Changing a minibinder against an McjB domain protein

A tyrosine on a loop stands out among the mostly nonpolar residues of this binding site. It belongs to the target, a microcin J25-processing protein McjB C-terminal domain-containing protein from unclassified Acidobacteriota, possibly represented here by just one domain. All structures and binding effects below come from computation, not measurement.

Target sequence: MNRFTRWLSLTASDWRLLIAASLVQVLTAFGLRTMSLPTLRRGAARLRLLAHFILRGPEARVIWAIEASGRRLAGVSTCLVRAIVADLALGSPERPLRLTVGVRYEPGGRLQSHAWLADRDRIVIGGSTADQYAPLTVWDSLFA

Starting binder: QNYEFDEESLKIIAKKFLEEMENKAREFEEKEDDFDEEELVKELKKMFNKASDSTIKAFLIYNA

Predicted structure:
Amino acid sequence: MNRFTRWLSLTASDWRLLIAASLVQVLTAFGLRTMSLPTLRRGAARLRLLAHFILRGPEARVIWAIEASGRRLAGVSTCLVRAIVADLALGSPERPLRLTVGVRYEPGGRLQSHAWLADRDRIVIGGSTADQYAPLTVWDSLFA
Amino acid sequence: QNYEFDEESLKIIAKKFLEEMENKAREFEEKEDDFDEEELVKELKKMFNKASDSTIKAFLIYNA
């Protein structure tokens, strides 16, 4: 399948998801930079209502849309931002998700950090390398 | 309070906190023949628990 054919396989719902994911990522990044953590927690309830509405769809397509749109949002879409947006779109009191920040030690005293979102033992986003990182903190309570 | 919106101040805070954690990691690397990652992680968690909300937010914005 060539590049042009892959482009034509996107549905209208997929385009809605890309635009919606872009918007929620920008709003999340802005909130992180401009709000205290207590204020951000209060604002997250409103942003969750918006995210649940405009990012409605199959989980696999929602995650795809967050990652695909994030590749076009350099400087905005960090792994933390993507994990938060996934939690806003997919999490609920009936399905609490765990946002984890971890570090990996590298020789020479360097640390790499990463953020991911999990549903109990399954990684929802931030995935394939998360088990290489030691968890430092879990932010369930930020967005529960 | 408004100084939390100053991007340069947030970057400085984030860089300083990362440097503190990396200094701790270097202490473990230099002081022990047998590197104990579990104890390092325990110390890093203590540093997170002692840090201010502003420091944690700045770190997560620029390092996560």

The binder has 64 residues and three helices. Helix 1 meets target Tyr105 and Leu111, helix 2 crosses target Tyr105 and Leu136, and helix 3 lies against target Leu32, Leu37, Val101 and Trp139. Every change is made in the binder. Each variant is compared with the reference, the best design so far, and its changes carry forward only if it becomes the new reference.

1. What is the predicted effect of K57S on binding? Result: Neutral. Lys57 in helix 3 hydrogen-bonds to the backbone of target Met35 and rests against target Leu37. Serine keeps only the Leu37 contact, so the hydrogen bond appears dispensable.

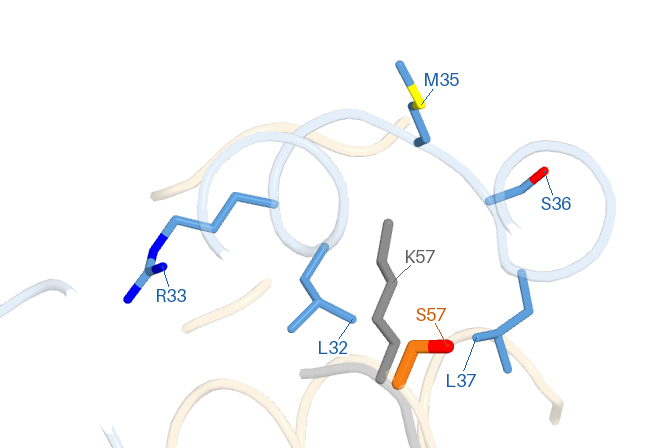
K57S near target Leu32, Met35 and Leu37, with the old side chain gray, the new one orange and target residues blue. Dashes in these pictures mark polar contacts in a single prediction; the text goes by what most predictions agree on, which may be fewer bonds.

2. Does the E4A, L40S variant retain, exceed or fall short of the reference's predicted binding? Result: It retains it. Near the binder's N-terminus, Ala4 gives up a faint contact with target Arg33. In helix 2, Ser40 still touches target Tyr105 and adds a hydrogen bond to it, while binder Glu29 loses its own. The exchange may roughly balance.

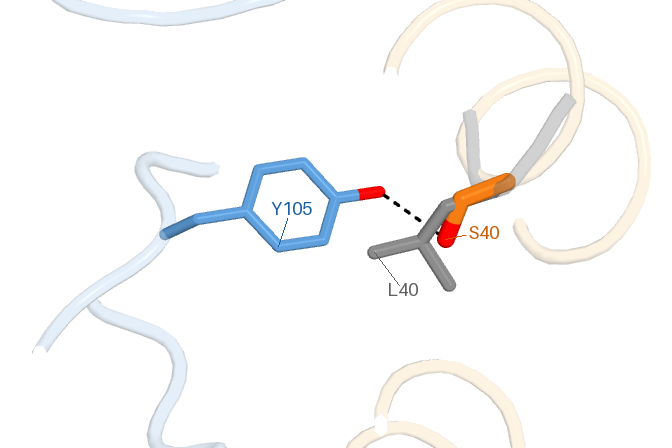
L40S beside target Tyr105.

3. Would F59R hurt the binder's modelled grip? Result: Yes, severely. Phe59 in helix 3 only grazes target Ser113, and the arginine variant cannot be placed reliably on the target. A charge may be poorly tolerated here, but there are no dependable new contacts to confirm that.

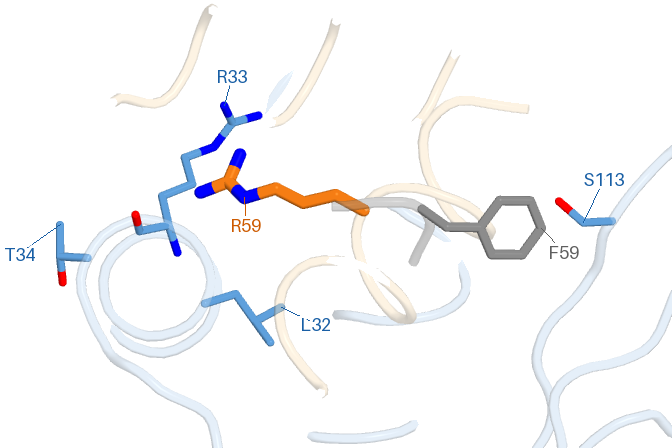
F59R laid onto the earlier design's pose, near target Leu32, Arg33, Thr34 and Ser113.

4. What is the computed effect of E7S with K57L? Result: Neutral. Position 7 in helix 1 makes no lasting target contact either way. Leu57 trades lysine's contacts with target Met35 and Leu37 for one with target Trp139, which binder Ile56 now touches too. The added nonpolar contact brings no evident gain.

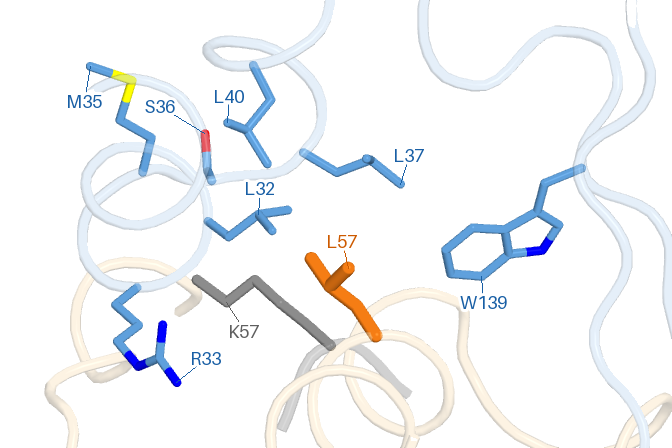
K57L near target Met35, Leu37 and Trp139.

5. How does the L60I, I61F variant compare in predicted binding? Result: It falls short. In helix 3, Ile60 keeps leucine's partners, target Leu80, Val101 and Trp139. Phe61 keeps target Leu32 and Arg33 and adds Ala29. These contacts do not explain the drop; either new shape could fit less well.

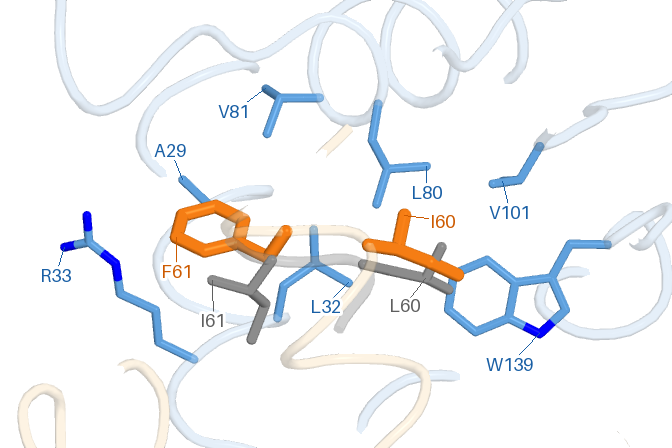
L60I and I61F among target Ala29, Leu32, Arg33, Leu80, Val101 and Trp139.

6. Would M21S be expected to hurt binding? Result: Yes, it would weaken it. Met21 in helix 1 lies against target Leu111, which the short, polar serine hardly reaches. Binder Leu18 picks up that contact, but apparently does not make up for the lost methionine.

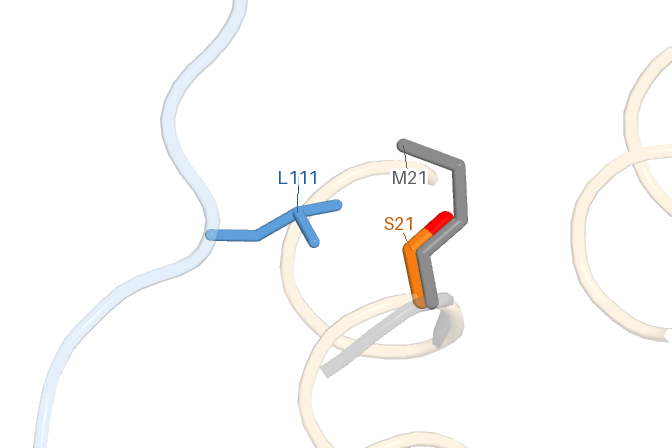
M21S beside target Leu111.

7. What is the predicted effect of E22Q with K57V? Result: Neutral. Gln22 in helix 1 keeps glutamate's hydrogen bond to the backbone of target Leu111 and adds one to target Gly109, suggesting that the negative charge is optional. Val57, like serine earlier, touches target Leu37 without the bond to Met35.

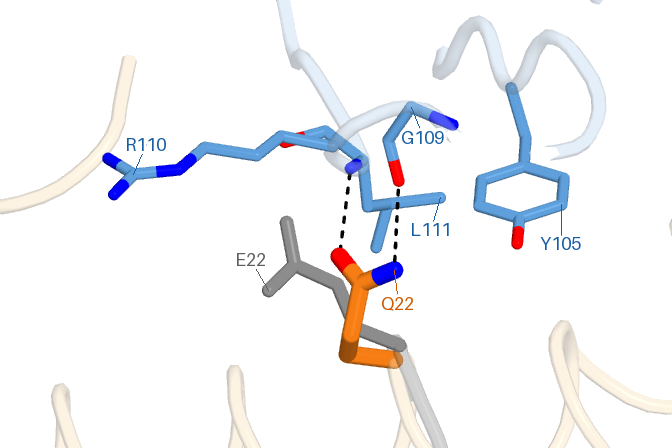
E22Q near target Gly109, Arg110 and Leu111.

8. Does the F59W, A64V variant retain, exceed or fall short of the reference's computed binding? Result: It far exceeds it and becomes the reference. Phe59 and the C-terminal Ala64 make only glancing contacts. Trp59 now spreads across target Val101, Val103, Ser113 and Leu136, while Val64 settles against target Leu80, Val101, His114 and Ala115. Larger nonpolar side chains probably fill unused space, outweighing binder Asn63's lost backbone bond to target Ser113. Neither change can be credited alone.

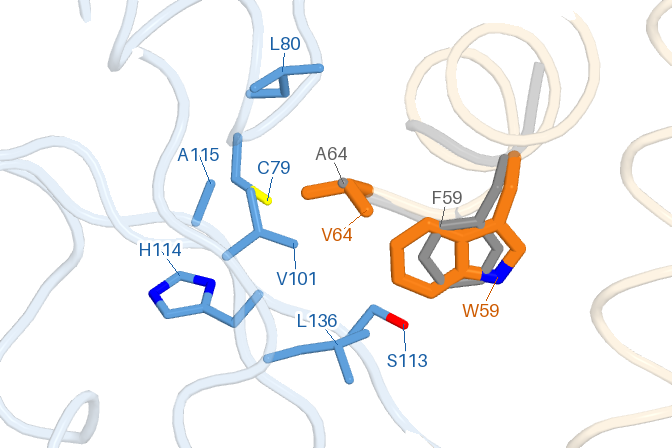
F59W and A64V among target Leu80, Val101, Ser113, His114, Ala115 and Leu136.

9. Would D53E hurt the modelled grip? Result: Yes, severely. Asp53 in helix 3 rests on target Leu37, whereas the glutamate variant has no trustworthy bound position. The charge is the same and the side chain just one carbon longer; the contacts leave so large a drop unexplained.

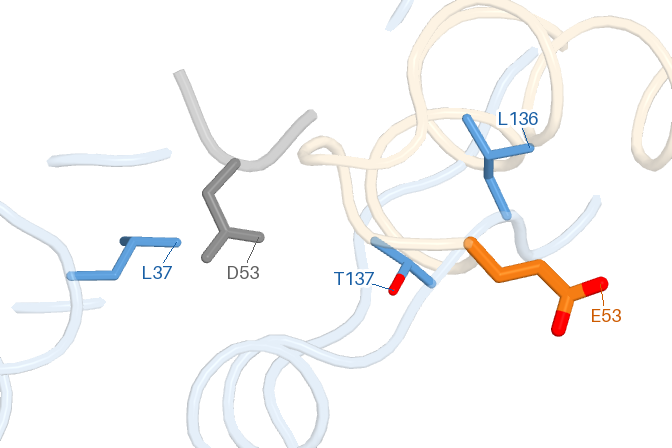
D53E laid onto the earlier design's pose, near target Leu37, Leu136 and Thr137.

10. What is the predicted effect of F48I? Result: Negative. Like phenylalanine, Ile48 in helix 2 touches target Leu136 and Thr137. Elsewhere, binder Leu40, Ile56 and Trp59 lose target Tyr105, Leu142 and Val103, respectively. The aromatic ring may help seat helices 2 and 3.

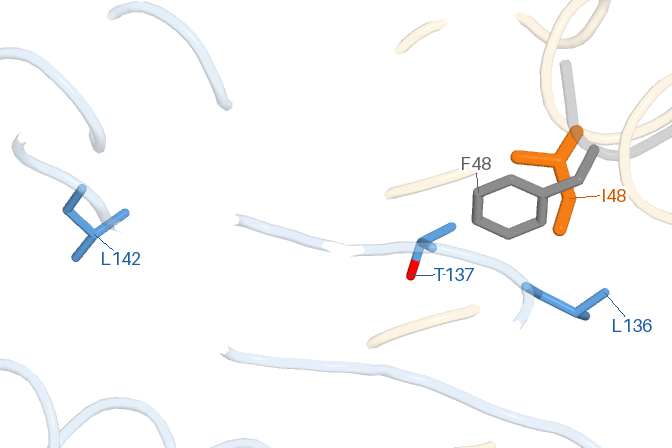
F48I near target Leu136, Thr137 and Leu142.

11. How does the N63E variant compare in computed binding? Result: It falls short. Asn63, at the end of helix 3, just brushes target Ser113, whereas Glu63 bonds to it through its own backbone. However, binder Val64 loses target Leu80 and Ala115, and that packing may be worth more than the hydrogen bond.

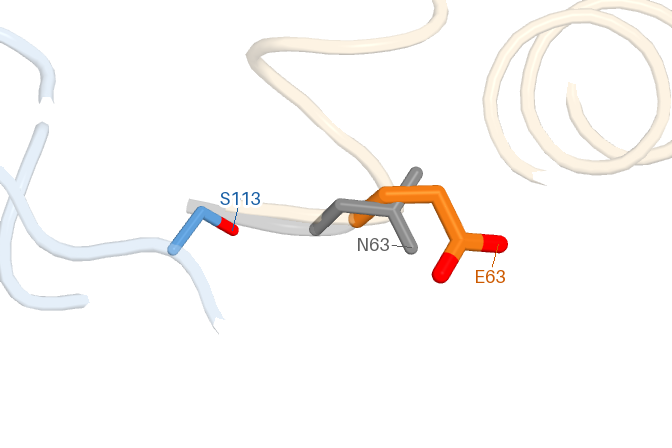
N63E beside target Ser113.

12. Would E37F with I61K be expected to hurt binding? Result: Yes, greatly. In helix 2, Phe37 turns a faint contact with target Tyr105 into packing against Tyr105 and Ala134. Lys61 keeps isoleucine's partners and hydrogen-bonds to the backbone of target Leu32. Yet binder Trp59 loses target Val103, and binder Val64 loses target Ala115. Either change could be unsettling the fit.

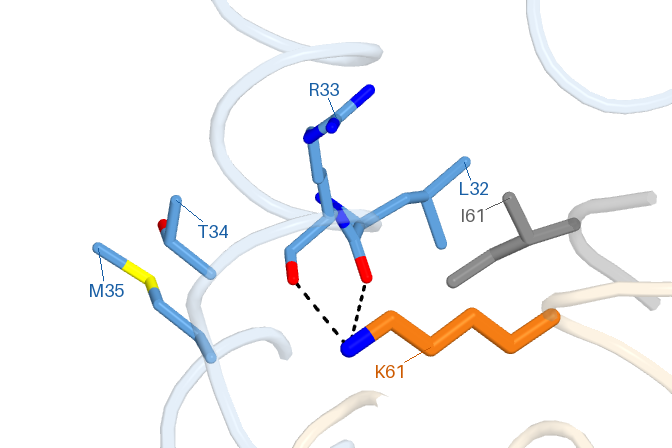
I61K near target Leu32, Arg33, Thr34 and Met35.

13. What is the predicted effect of I56K? Result: Positive, and this variant becomes the reference. Ile56 in helix 3 presses against target Leu142, which lysine scarcely touches, so local contacts do not explain the gain. Binder Phe5 gains target Thr34, and binder Leu18 and Met21 gain target Leu111, perhaps reflecting a better overall seating.

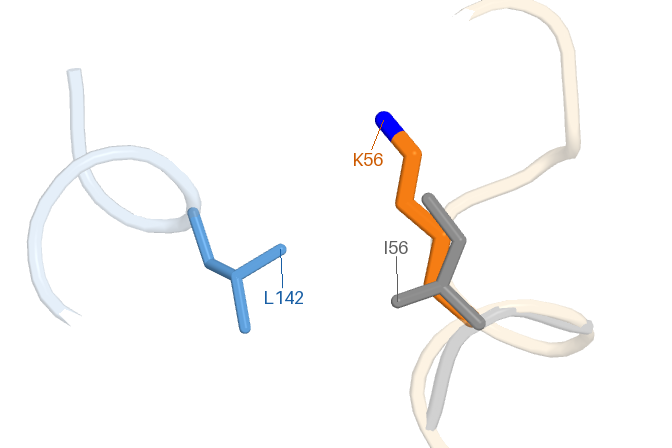
I56K beside target Leu142.

14. Does the K57S, I61A variant retain, exceed or fall short of the reference's modelled binding? Result: It falls short. Ser57 swaps lysine's hydrogen bonds to the backbone of target Leu32 and Met35 for one to Leu37. Ala61 still touches target Leu32 and Arg33, but offers less surface. Since K57S alone was neutral earlier, I61A is the likelier cause, although the reference has since changed.

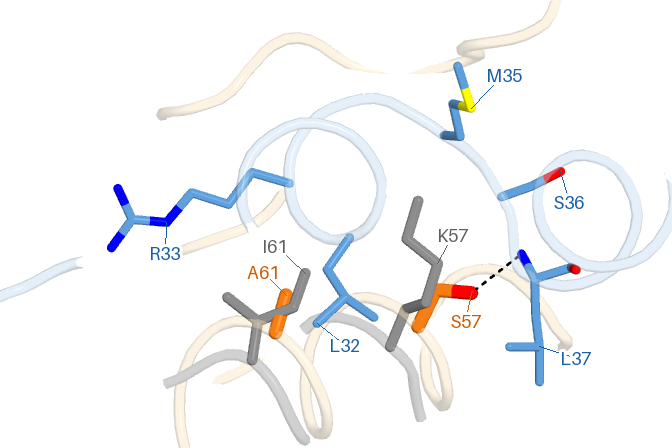
K57S and I61A near target Leu32, Arg33, Met35 and Leu37.

15. Would K45Q with D53E hurt the predicted grip? Result: No, binding should hold steady. Gln45 in helix 2 stays against target Leu136 and adds a hydrogen bond to the backbone of target Pro135. Glu53 keeps aspartate's contact with target Leu37. Glutamate's effect therefore seems to depend on context, with either Gln45 or Lys56 possibly making the difference.

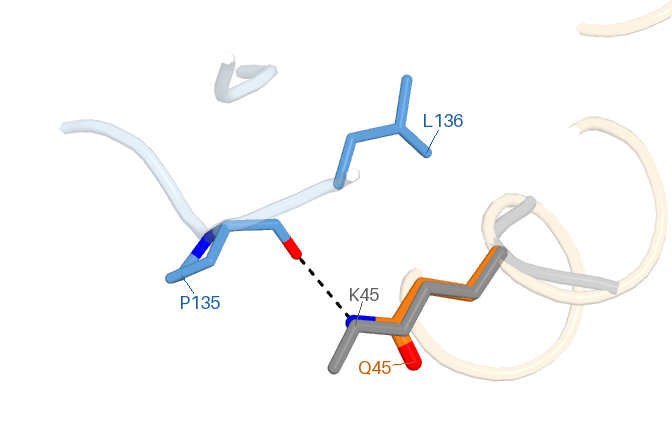
K45Q beside target Pro135 and Leu136.

16. What is the computed effect of E32G? Result: Neutral. Position 32 lies in the binder loop after helix 1 and has no persistent target contact as either residue, which probably explains the tolerance.

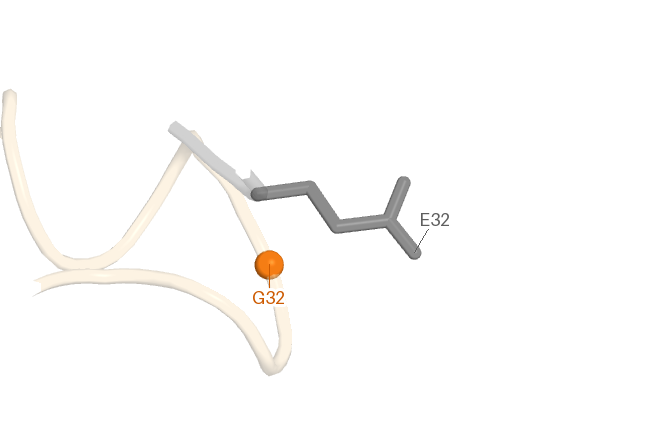
E32G, with no target residue close enough to draw.

17. How does the L10Y, K56I variant compare in predicted binding? Result: It falls far short. Tyr10 in helix 1 loses leucine's faint contact with target Arg33, and the restored Ile56 finds no stable partner. Binder Leu18 and Met21 leave target Leu111, and binder Phe48 leaves target Leu142. Undoing I56K plausibly contributes, but the bulky tyrosine may too.

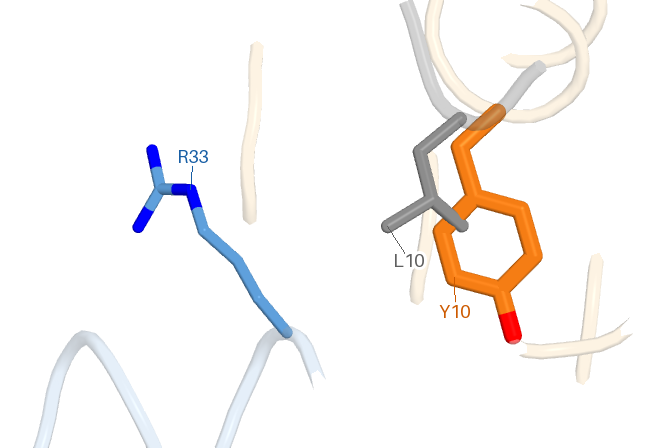
L10Y near target Arg33.

18. Would N2F with L18Q be expected to hurt binding? Result: No, it should stay about level. At the binder's N-terminus, Phe2 reaches target Met35, where asparagine only skims target Thr34. Gln18 in helix 1 replaces packing against target Leu111 with a hydrogen bond to its backbone, apparently an acceptable trade.

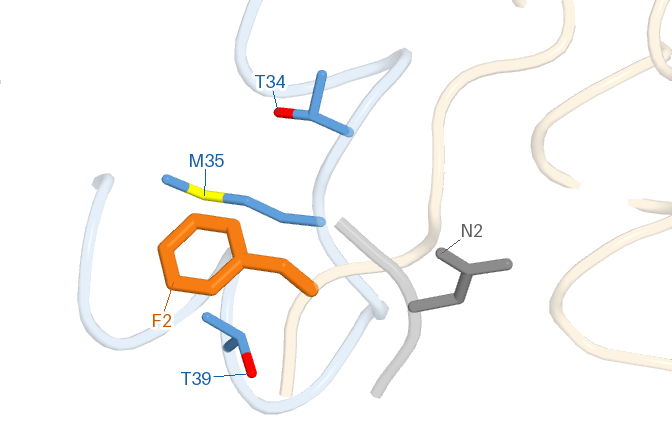
N2F, with the old binder laid onto the new pose, near target Thr34, Met35 and Thr39.

19. What is the predicted effect of L60F? Result: Strongly negative. Leu60 fits against target Val101 and Trp139. Phenylalanine also reaches target Leu80, Thr137 and Leu142, but binder Val64 loses target His114 and binder Leu18 loses target Leu111. The ring may be too bulky, shifting the binder despite touching more of the target.

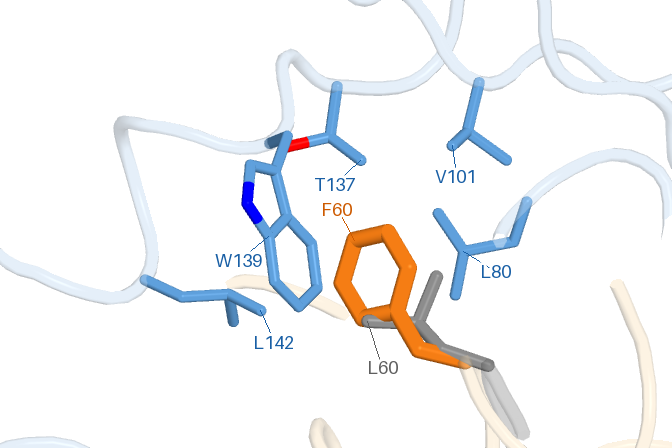
L60F among target Leu80, Val101, Thr137, Trp139 and Leu142.

The best design overall is variant 13, carrying I56K, F59W and A64V. Its interface is modelled with confidence, and it is predicted to bind far better than the starting binder.

Final binder: QNYEFDEESLKIIAKKFLEEMENKAREFEEKEDDFDEEELVKELKKMFNKASDSTKKAWLIYNV

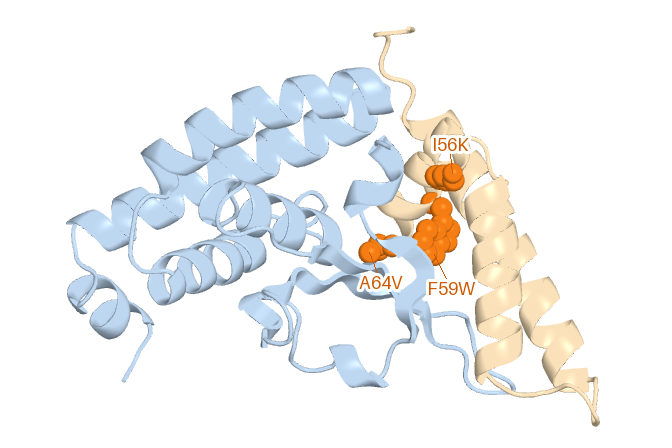
The final complex, with the target pale blue, the binder pale orange and the changed side chains as orange spheres.

What does this target want from a binder? The predictions favor well-fitted nonpolar side chains around target Val101: tryptophan at binder position 59 together with valine at 64, and leucine at 60 reaching target Trp139. They also favor binder Phe48 against target Leu136 and Thr137, and binder Met21 against target Leu111. Binder Ile61 suits target Leu32 and Arg33, although its replacements were only tested alongside other changes. Lysine is favored over isoleucine at binder position 56, despite little direct contact.

Polar contacts look more negotiable. Binder Glu22 and Glu29 hydrogen-bond to the target loop running from Tyr105 to Leu111, but variants that rearrange those bonds can hold their predicted binding, and binder position 57 accepts several side chains. The predictions argue against arginine at binder position 59, phenylalanine at 60, glutamate at 63 and the smaller side chains tried at 21 and 48, and they suggest caution with glutamate at 53. An added contact is unlikely to help if it disturbs the packing of binder Trp59 and Val64.